Designing a nanobody against a HARE-type helix-turn-helix domain

The target was an HTH HARE-type domain-containing protein from Lentisphaerota, and the sequence used may represent just one domain of it. The binder was a 124-residue nanobody. All structures here were modeled, and every verdict on binding is a prediction drawn from those models, not a measurement.

Target sequence: MKESEIRKIIFQTMETHLELQLRAIRQMIGTEELPPPVRIKRGLRKDSLVDLSVKILEDAGEPLHLNQISKTLMEKYGRVADRDSLASSLGKKAKDGELLVMKGGGVFDLKRKAVRK

Starting nanobody: QVQLVESGGGSVQAGGSLRLSCAASGSLSSFDILAWFRQAPGKGREGVAVIYGDTSYTDAVKGRFTISQDNAKNTLYLQMNSLKPEDTAMYYCAATRLKRGGDTDVWGGEADYWGQGTQVTVSS

The predicted pose of the binder on its target:
Amino acid sequence: MKESEIRKIIFQTMETHLELQLRAIRQMIGTEELPPPVRIKRGLRKDSLVDLSVKILEDAGEPLHLNQISKTLMEKYGRVADRDSLASSLGKKAKDGELLVMKGGGVFDLKRKAVRK
Amino acid sequence: QVQLVESGGGSVQAGGSLRLSCAASGSLSSFDILAWFRQAPGKGREGVAVIYGDTSYTDAVKGRFTISQDNAKNTLYLQMNSLKPEDTAMYYCAATRLKRGGDTDVWGGEADYWGQGTQVTVSS
């Protein structure tokens, strides 16, 4: 590790500690607002993961594996969900039998468009 | 509690480049989602780049910005090229642990832990 890199790490650590102290002091004397809490923005209608997954399947026009649905959720819609939770949500909706069908092996399809002969 | 501290902001002429850094007091590899957000004056905070295994970007920055992570240095980066005046904003580093049963709307501004921000100003 180069000396310049070690020096930078040391100064960044010191800066972090000083920023924390300054923030605490300002909070105590009431002159600075804290950074916003964990969740700030919720001004728009938020589509459910199921609704977005149906759109992904419609756009694909073919059955997709859960992994592909999850990847497209992130890439196209900026939505990140735990894989098991997505599987459970889609599985529950497929069990209802109205929009989705489970093909096995983690593969989902649209009920009305995938099953006609 | 995790502390995130951004650096590397500043003023630059349009067409220029900046690289933002985000240092963390805890291991960045312990988070599922790492992201950069920005907030322009009078606007809401919005996500611009995310790492969750793969990387993803909003259309406004795609091709110009690159998010990256260096686990050896425990640092998250945002390389910003071809900067435009509309990129002027306070930039925030953010990290999220994805809970079972949860989902995160990164473009919608959701994250668990936030830095204090670093100002980027792009003049024409």

The site centered on a short target strand, Arg79 to Ala81, flanked by Gly78 and Asp82, with Lys46, Met74, Glu75 and Ser85 nearby. Numbering runs sequentially along each chain, without an antibody scheme.

In the starting design, the first baseline, the nanobody's CDR3 loop lay along that strand. Its Thr104 and Val106 made backbone hydrogen bonds with target Val80 and Gly78, and its Asp103 formed salt bridges with Lys46 and Arg79. Substitutions were all made in the nanobody, each time on the current baseline.

The first design combined Ile33Lys in CDR1, Asp54Gln in CDR2, and Gly102Tyr and Ala111Leu in CDR3, and it ranked far worse. The model could not place it reliably. Ile33 had packed against target Val80, whereas the other positions only grazed the target. Putting a charge against that hydrophobic side chain may have been costly, but no substitution could be singled out.

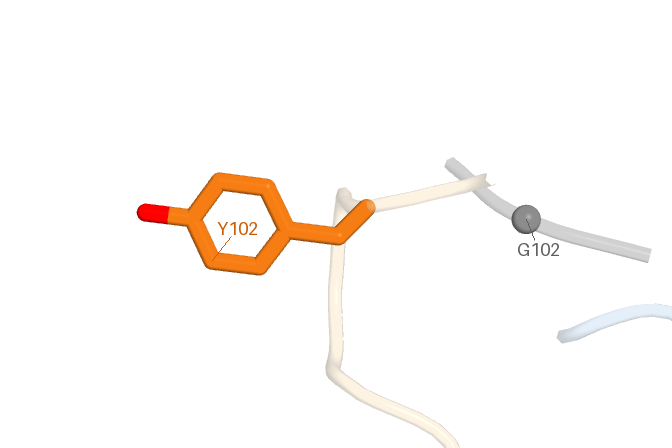
Gly102Tyr, with the old side chain in gray and the new in orange; target residues, blue in these close-ups, are too distant to appear here. Throughout, dashed lines are the polar contacts of just the one model drawn; only those that persist from model to model count as bonds in the text.

With Gly101Ala and Asp105Leu in CDR3, predicted binding was far weaker, again without a trustworthy pose. Gly101 had hydrogen-bonded through its backbone to target Ser85, and Asp105 had rested against Arg79. Losing glycine's flexibility, or an acid beside an arginine, could each have hurt.

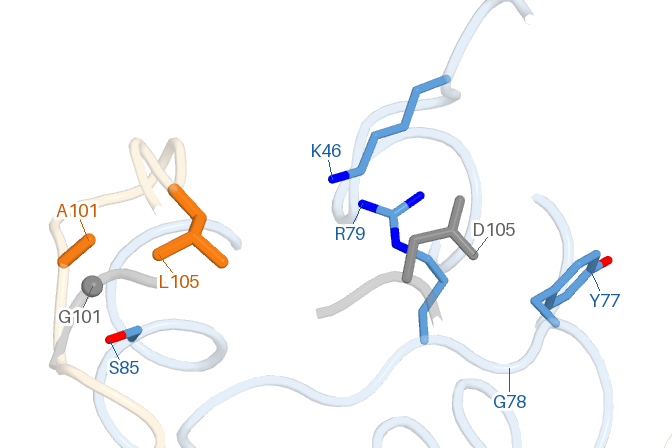
Gly101Ala and Asp105Leu with target Lys46, Tyr77, Gly78, Arg79 and Ser85.

Ser56Met, alone in CDR2, ranked worse. Serine had packed against target Met74, and the variant found no convincing placement. A second methionine might seem a natural partner, but there was perhaps too little room for its long side chain.

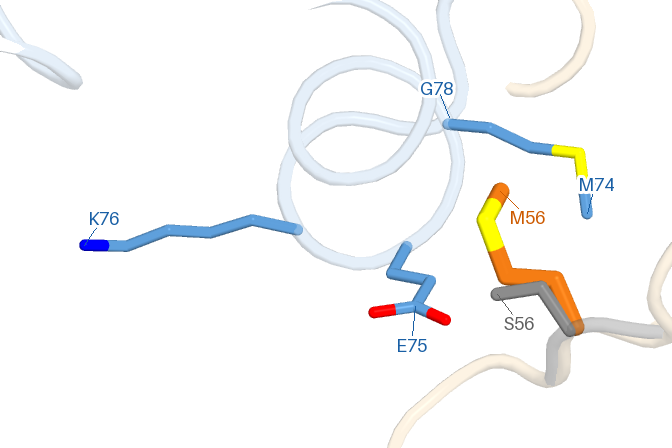
Ser56Met beside target Met74, Glu75, Lys76 and Gly78.

The CDR3 pair Lys99Arg and Asp112Glu was predicted to bind better and became the baseline. Arg99 only brushed target Asp82, as lysine had, and Glu112 lost a faint contact with Val38. Elsewhere, nanobody Gly102 gained a backbone hydrogen bond with Asp82. These charge-preserving substitutions may therefore have acted indirectly, by settling the loop along the strand.

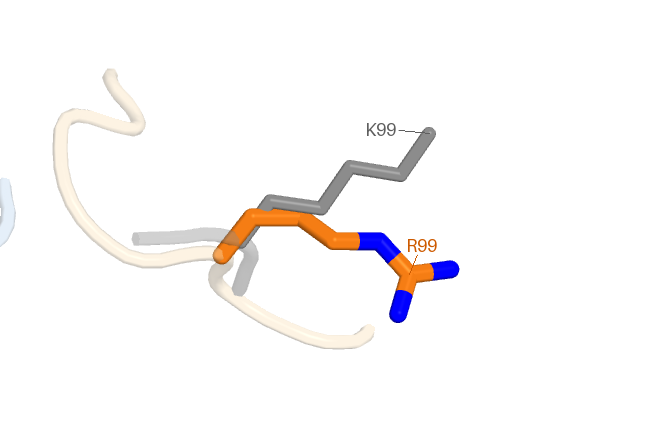
Lys99Arg, with no target residue near enough to draw.

Next came Gly101Asn, which ranked lower. Glycine had only skimmed target Asp82 and Ser85 in this baseline, while asparagine hydrogen-bonded to Ser85 through both backbone and side chain. However, the pose shifted and nanobody Asp103 lost its salt bridge with Lys46. The local gain apparently did not pay for that disturbance.

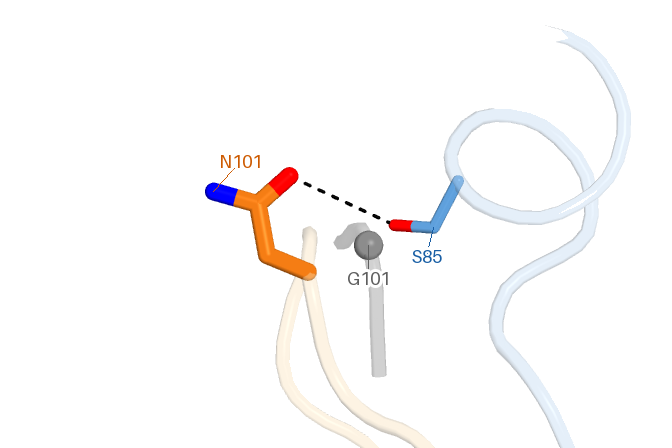
Gly101Asn next to target Ser85.

Thr55Leu in CDR2 with Asp105Ser in CDR3 gave weaker predicted binding. Position 55 lost its light touch on target Met74, and Ser105 only grazed Gly78 and Arg79, where aspartate had packed against the arginine. The nanobody moved, and its Tyr52 stopped packing on Met74. Both loops seemed to loosen their hold, though the substitutions' effects could not be separated.

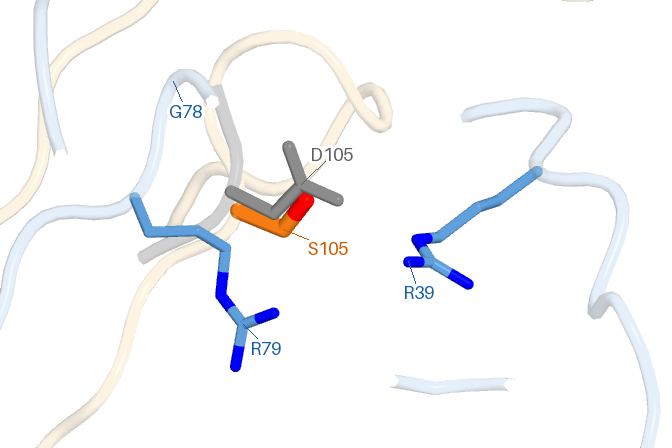
Asp105Ser with target Arg39, Gly78 and Arg79.

Thr104Tyr, in the middle of the CDR3 contact, ranked higher and was carried forward. Tyrosine kept threonine's backbone hydrogen bond with target Val80. As the pose adjusted, nanobody Asp105 stopped packing on Arg79, and Asp54 came close to the like-charged target Glu75. An aromatic ring offers more surface to bury, but the contacts did not explain the gain.

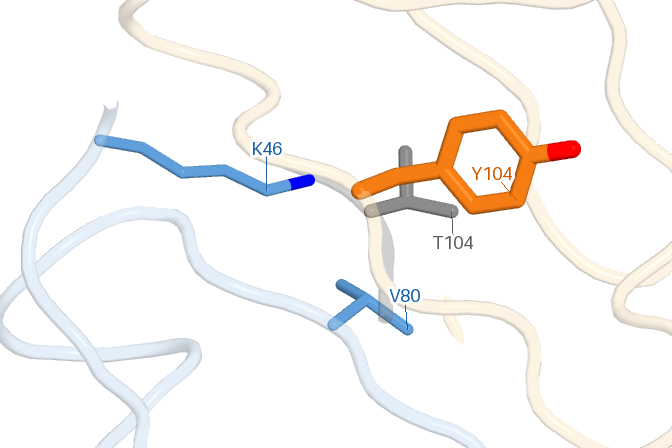
Thr104Tyr with target Lys46 and Val80.

Adding Thr96Ile and Gly102Tyr in CDR3 left predicted binding about the same, so neither was kept. Ile96 lightly reached target Val80, while Tyr102 lost glycine's backbone bond with Asp82. In the shifted pose, nanobody Leu98 and Tyr104 packed on Val80 and Asp105 returned to Arg79, but Ser56 lost its packing on Met74 and Asp103 its backbone bond to Lys46. Gains and losses seemed to cancel.

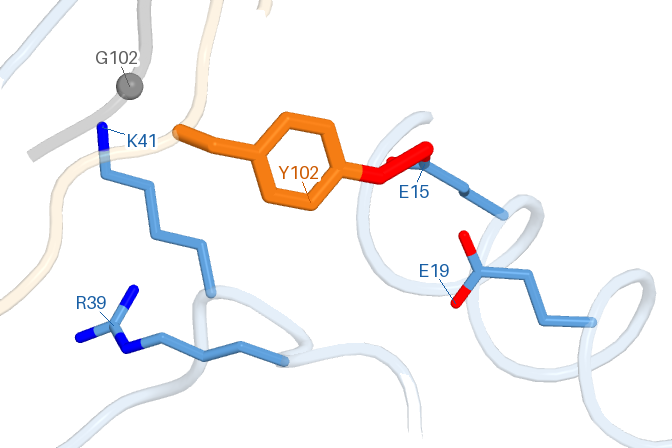
Gly102Tyr with target Glu15, Glu19, Arg39 and Lys41.

A design carrying Ser56Ala, Gly102Tyr, Tyr104Val and Val106Arg was predicted to bind far worse, and no dependable pose emerged. Ser56 had hydrogen-bonded to the backbone of target Met74 and Glu75, and the three CDR3 residues had paired with the backbone of Asp82, Val80 and Gly78. Altering so much of that pairing at once may have unseated the loop.

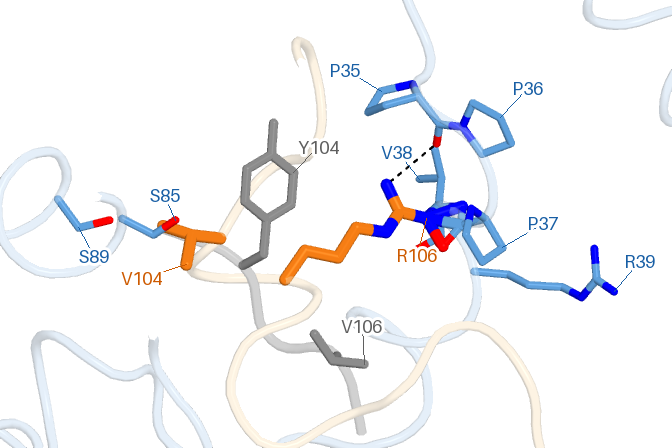
Tyr104Val and Val106Arg with target Pro35 to Arg39, Ser85 and Ser89.

Arg97Asn in CDR3 made little difference to the ranking and was set aside. Neither side chain held a lasting contact with the target. A shift in pose brought nanobody Leu98 onto target Val80 and took Ser56 off Met74, apparently an even trade.

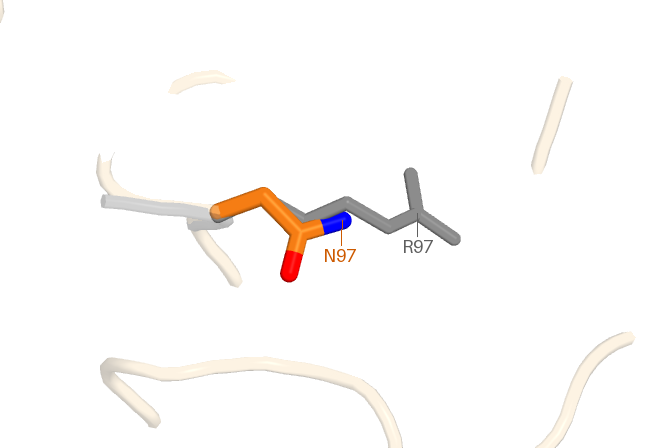
Arg97Asn, with no target residue within drawing range.

When Asp54Ser and Ser56Ala in CDR2 were combined with Thr96Ile and Arg97Asn, predicted binding was stronger, and all four entered the baseline. Ser54 gave up a salt bridge with target Lys71 but also ended the like-charge encounter with Glu75. Ala56 lost serine's hydrogen bonds yet packed against Met74 and Glu75. Ile96 grazed Val80, and Asn97 stayed clear of the target. Small, neutral residues plausibly suited this helix, although the pose also moved and the credit belonged to the set.

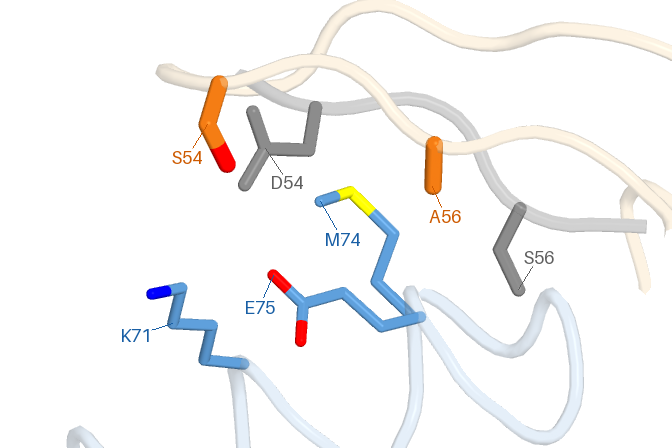
Asp54Ser and Ser56Ala facing target Lys71, Met74 and Glu75.

Gly102Tyr, now on its own, ranked about level with the baseline and was not adopted. The backbone bond with target Asp82 gave way to light contacts with Ala81 and Asp82, and nanobody Asp103 lost its backbone bond to Lys46. Why this cost so little was unclear. It suggested that Tyr102 alone had not caused the earlier steep drops, though those backgrounds differed.

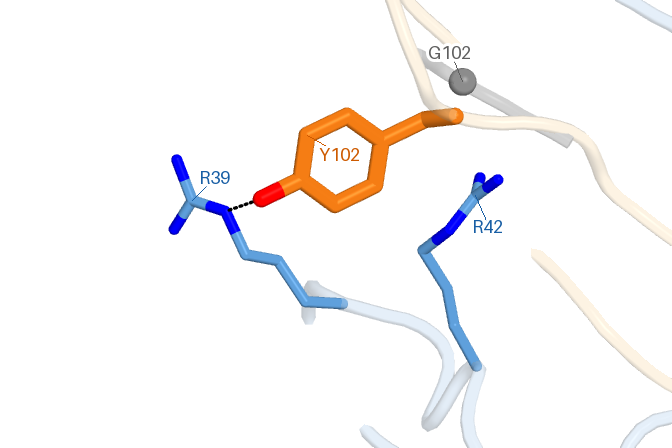
Gly102Tyr with target Arg39 and Arg42.

In CDR1, Leu28Ile left predicted binding essentially unchanged, and leucine stayed. The pose moved, but neither of these similar hydrophobic residues engaged the target consistently.

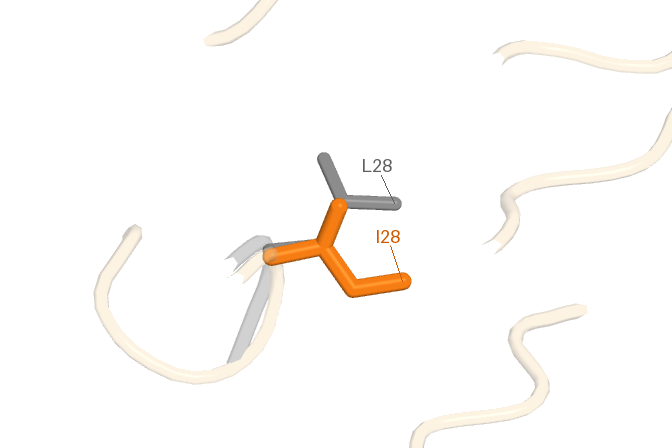
Leu28Ile, with no target residue close enough to show.

Gly53Asn in CDR2 ranked much like the baseline and was also left out. Despite a shift in pose, asparagine found no regular partner on the target, just as glycine had found none.

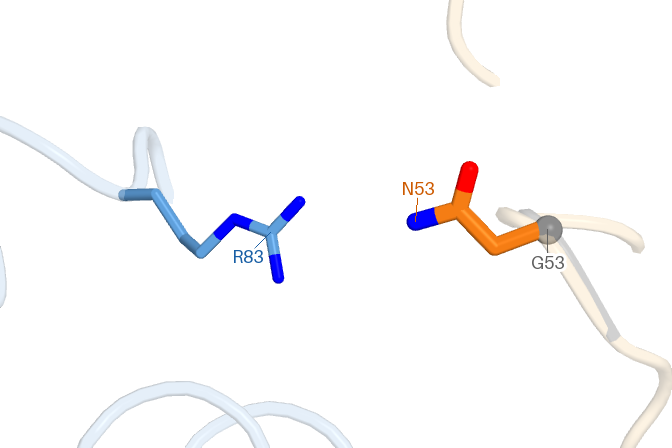
Gly53Asn near target Arg83.

Gly109Lys in CDR3 ranked far lower and yielded no reliable pose. Gly109 had made no persistent target contact, so lost contacts could not account for this. Glycine permits backbone angles that lysine disfavors, and the loop may have needed them here.

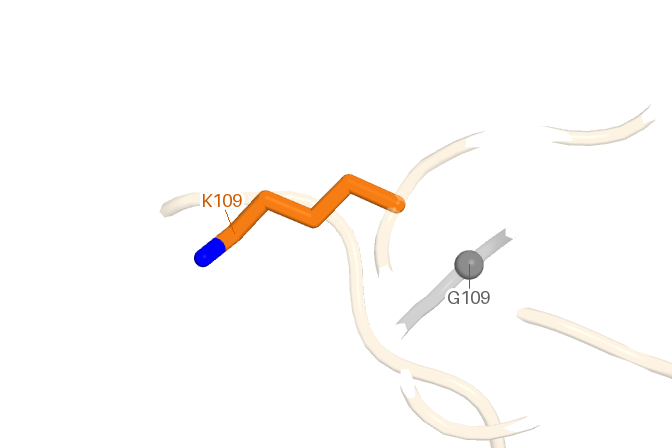
Gly109Lys, with no target residue near enough to appear.

The best design overall thus carried Asp54Ser, Ser56Ala, Thr96Ile, Arg97Asn, Lys99Arg, Thr104Tyr and Asp112Glu. It ranked far better than the start, and its predicted interface was moderately confident.

Final nanobody: QVQLVESGGGSVQAGGSLRLSCAASGSLSSFDILAWFRQAPGKGREGVAVIYGSTAYTDAVKGRFTISQDNAKNTLYLQMNSLKPEDTAMYYCAAINLRRGGDYDVWGGEAEYWGQGTQVTVSS

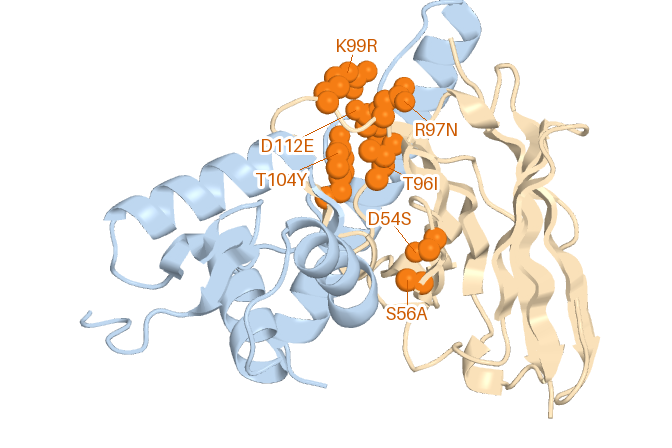
The final complex, with the target in pale blue, the nanobody in pale orange and side chains that differ from the start as orange spheres.

For this target, the predictions favored a CDR3 that paired with the strand, with nanobody Gly102, Tyr104 and Val106 bonding to the backbone of target Asp82, Val80 and Gly78. Tyrosine ranked above threonine at 104, while the bond at 102 appeared dispensable. Acidic side chains met the basic residues, nanobody Asp103 pairing with target Arg79 and Glu110 with Lys46. Hydrophobic and aromatic residues supplied the packing: nanobody Ile33, Tyr52 and Val106 on target Val80, Val50 and Tyr52 on Met74, Leu98 on Ala81, and Trp107 on Tyr77. Many of these were never varied alone, so their roles were read from the model.

The predictions also leaned toward small, neutral side chains at nanobody positions 54 and 56, facing the target's Met74 and Glu75. They argued against methionine at 56 and against replacing Gly101 or Gly109. More tentatively, since those substitutions came in groups, they discouraged a charge at 33, removing the acid at 105, and changing several strand-pairing residues together.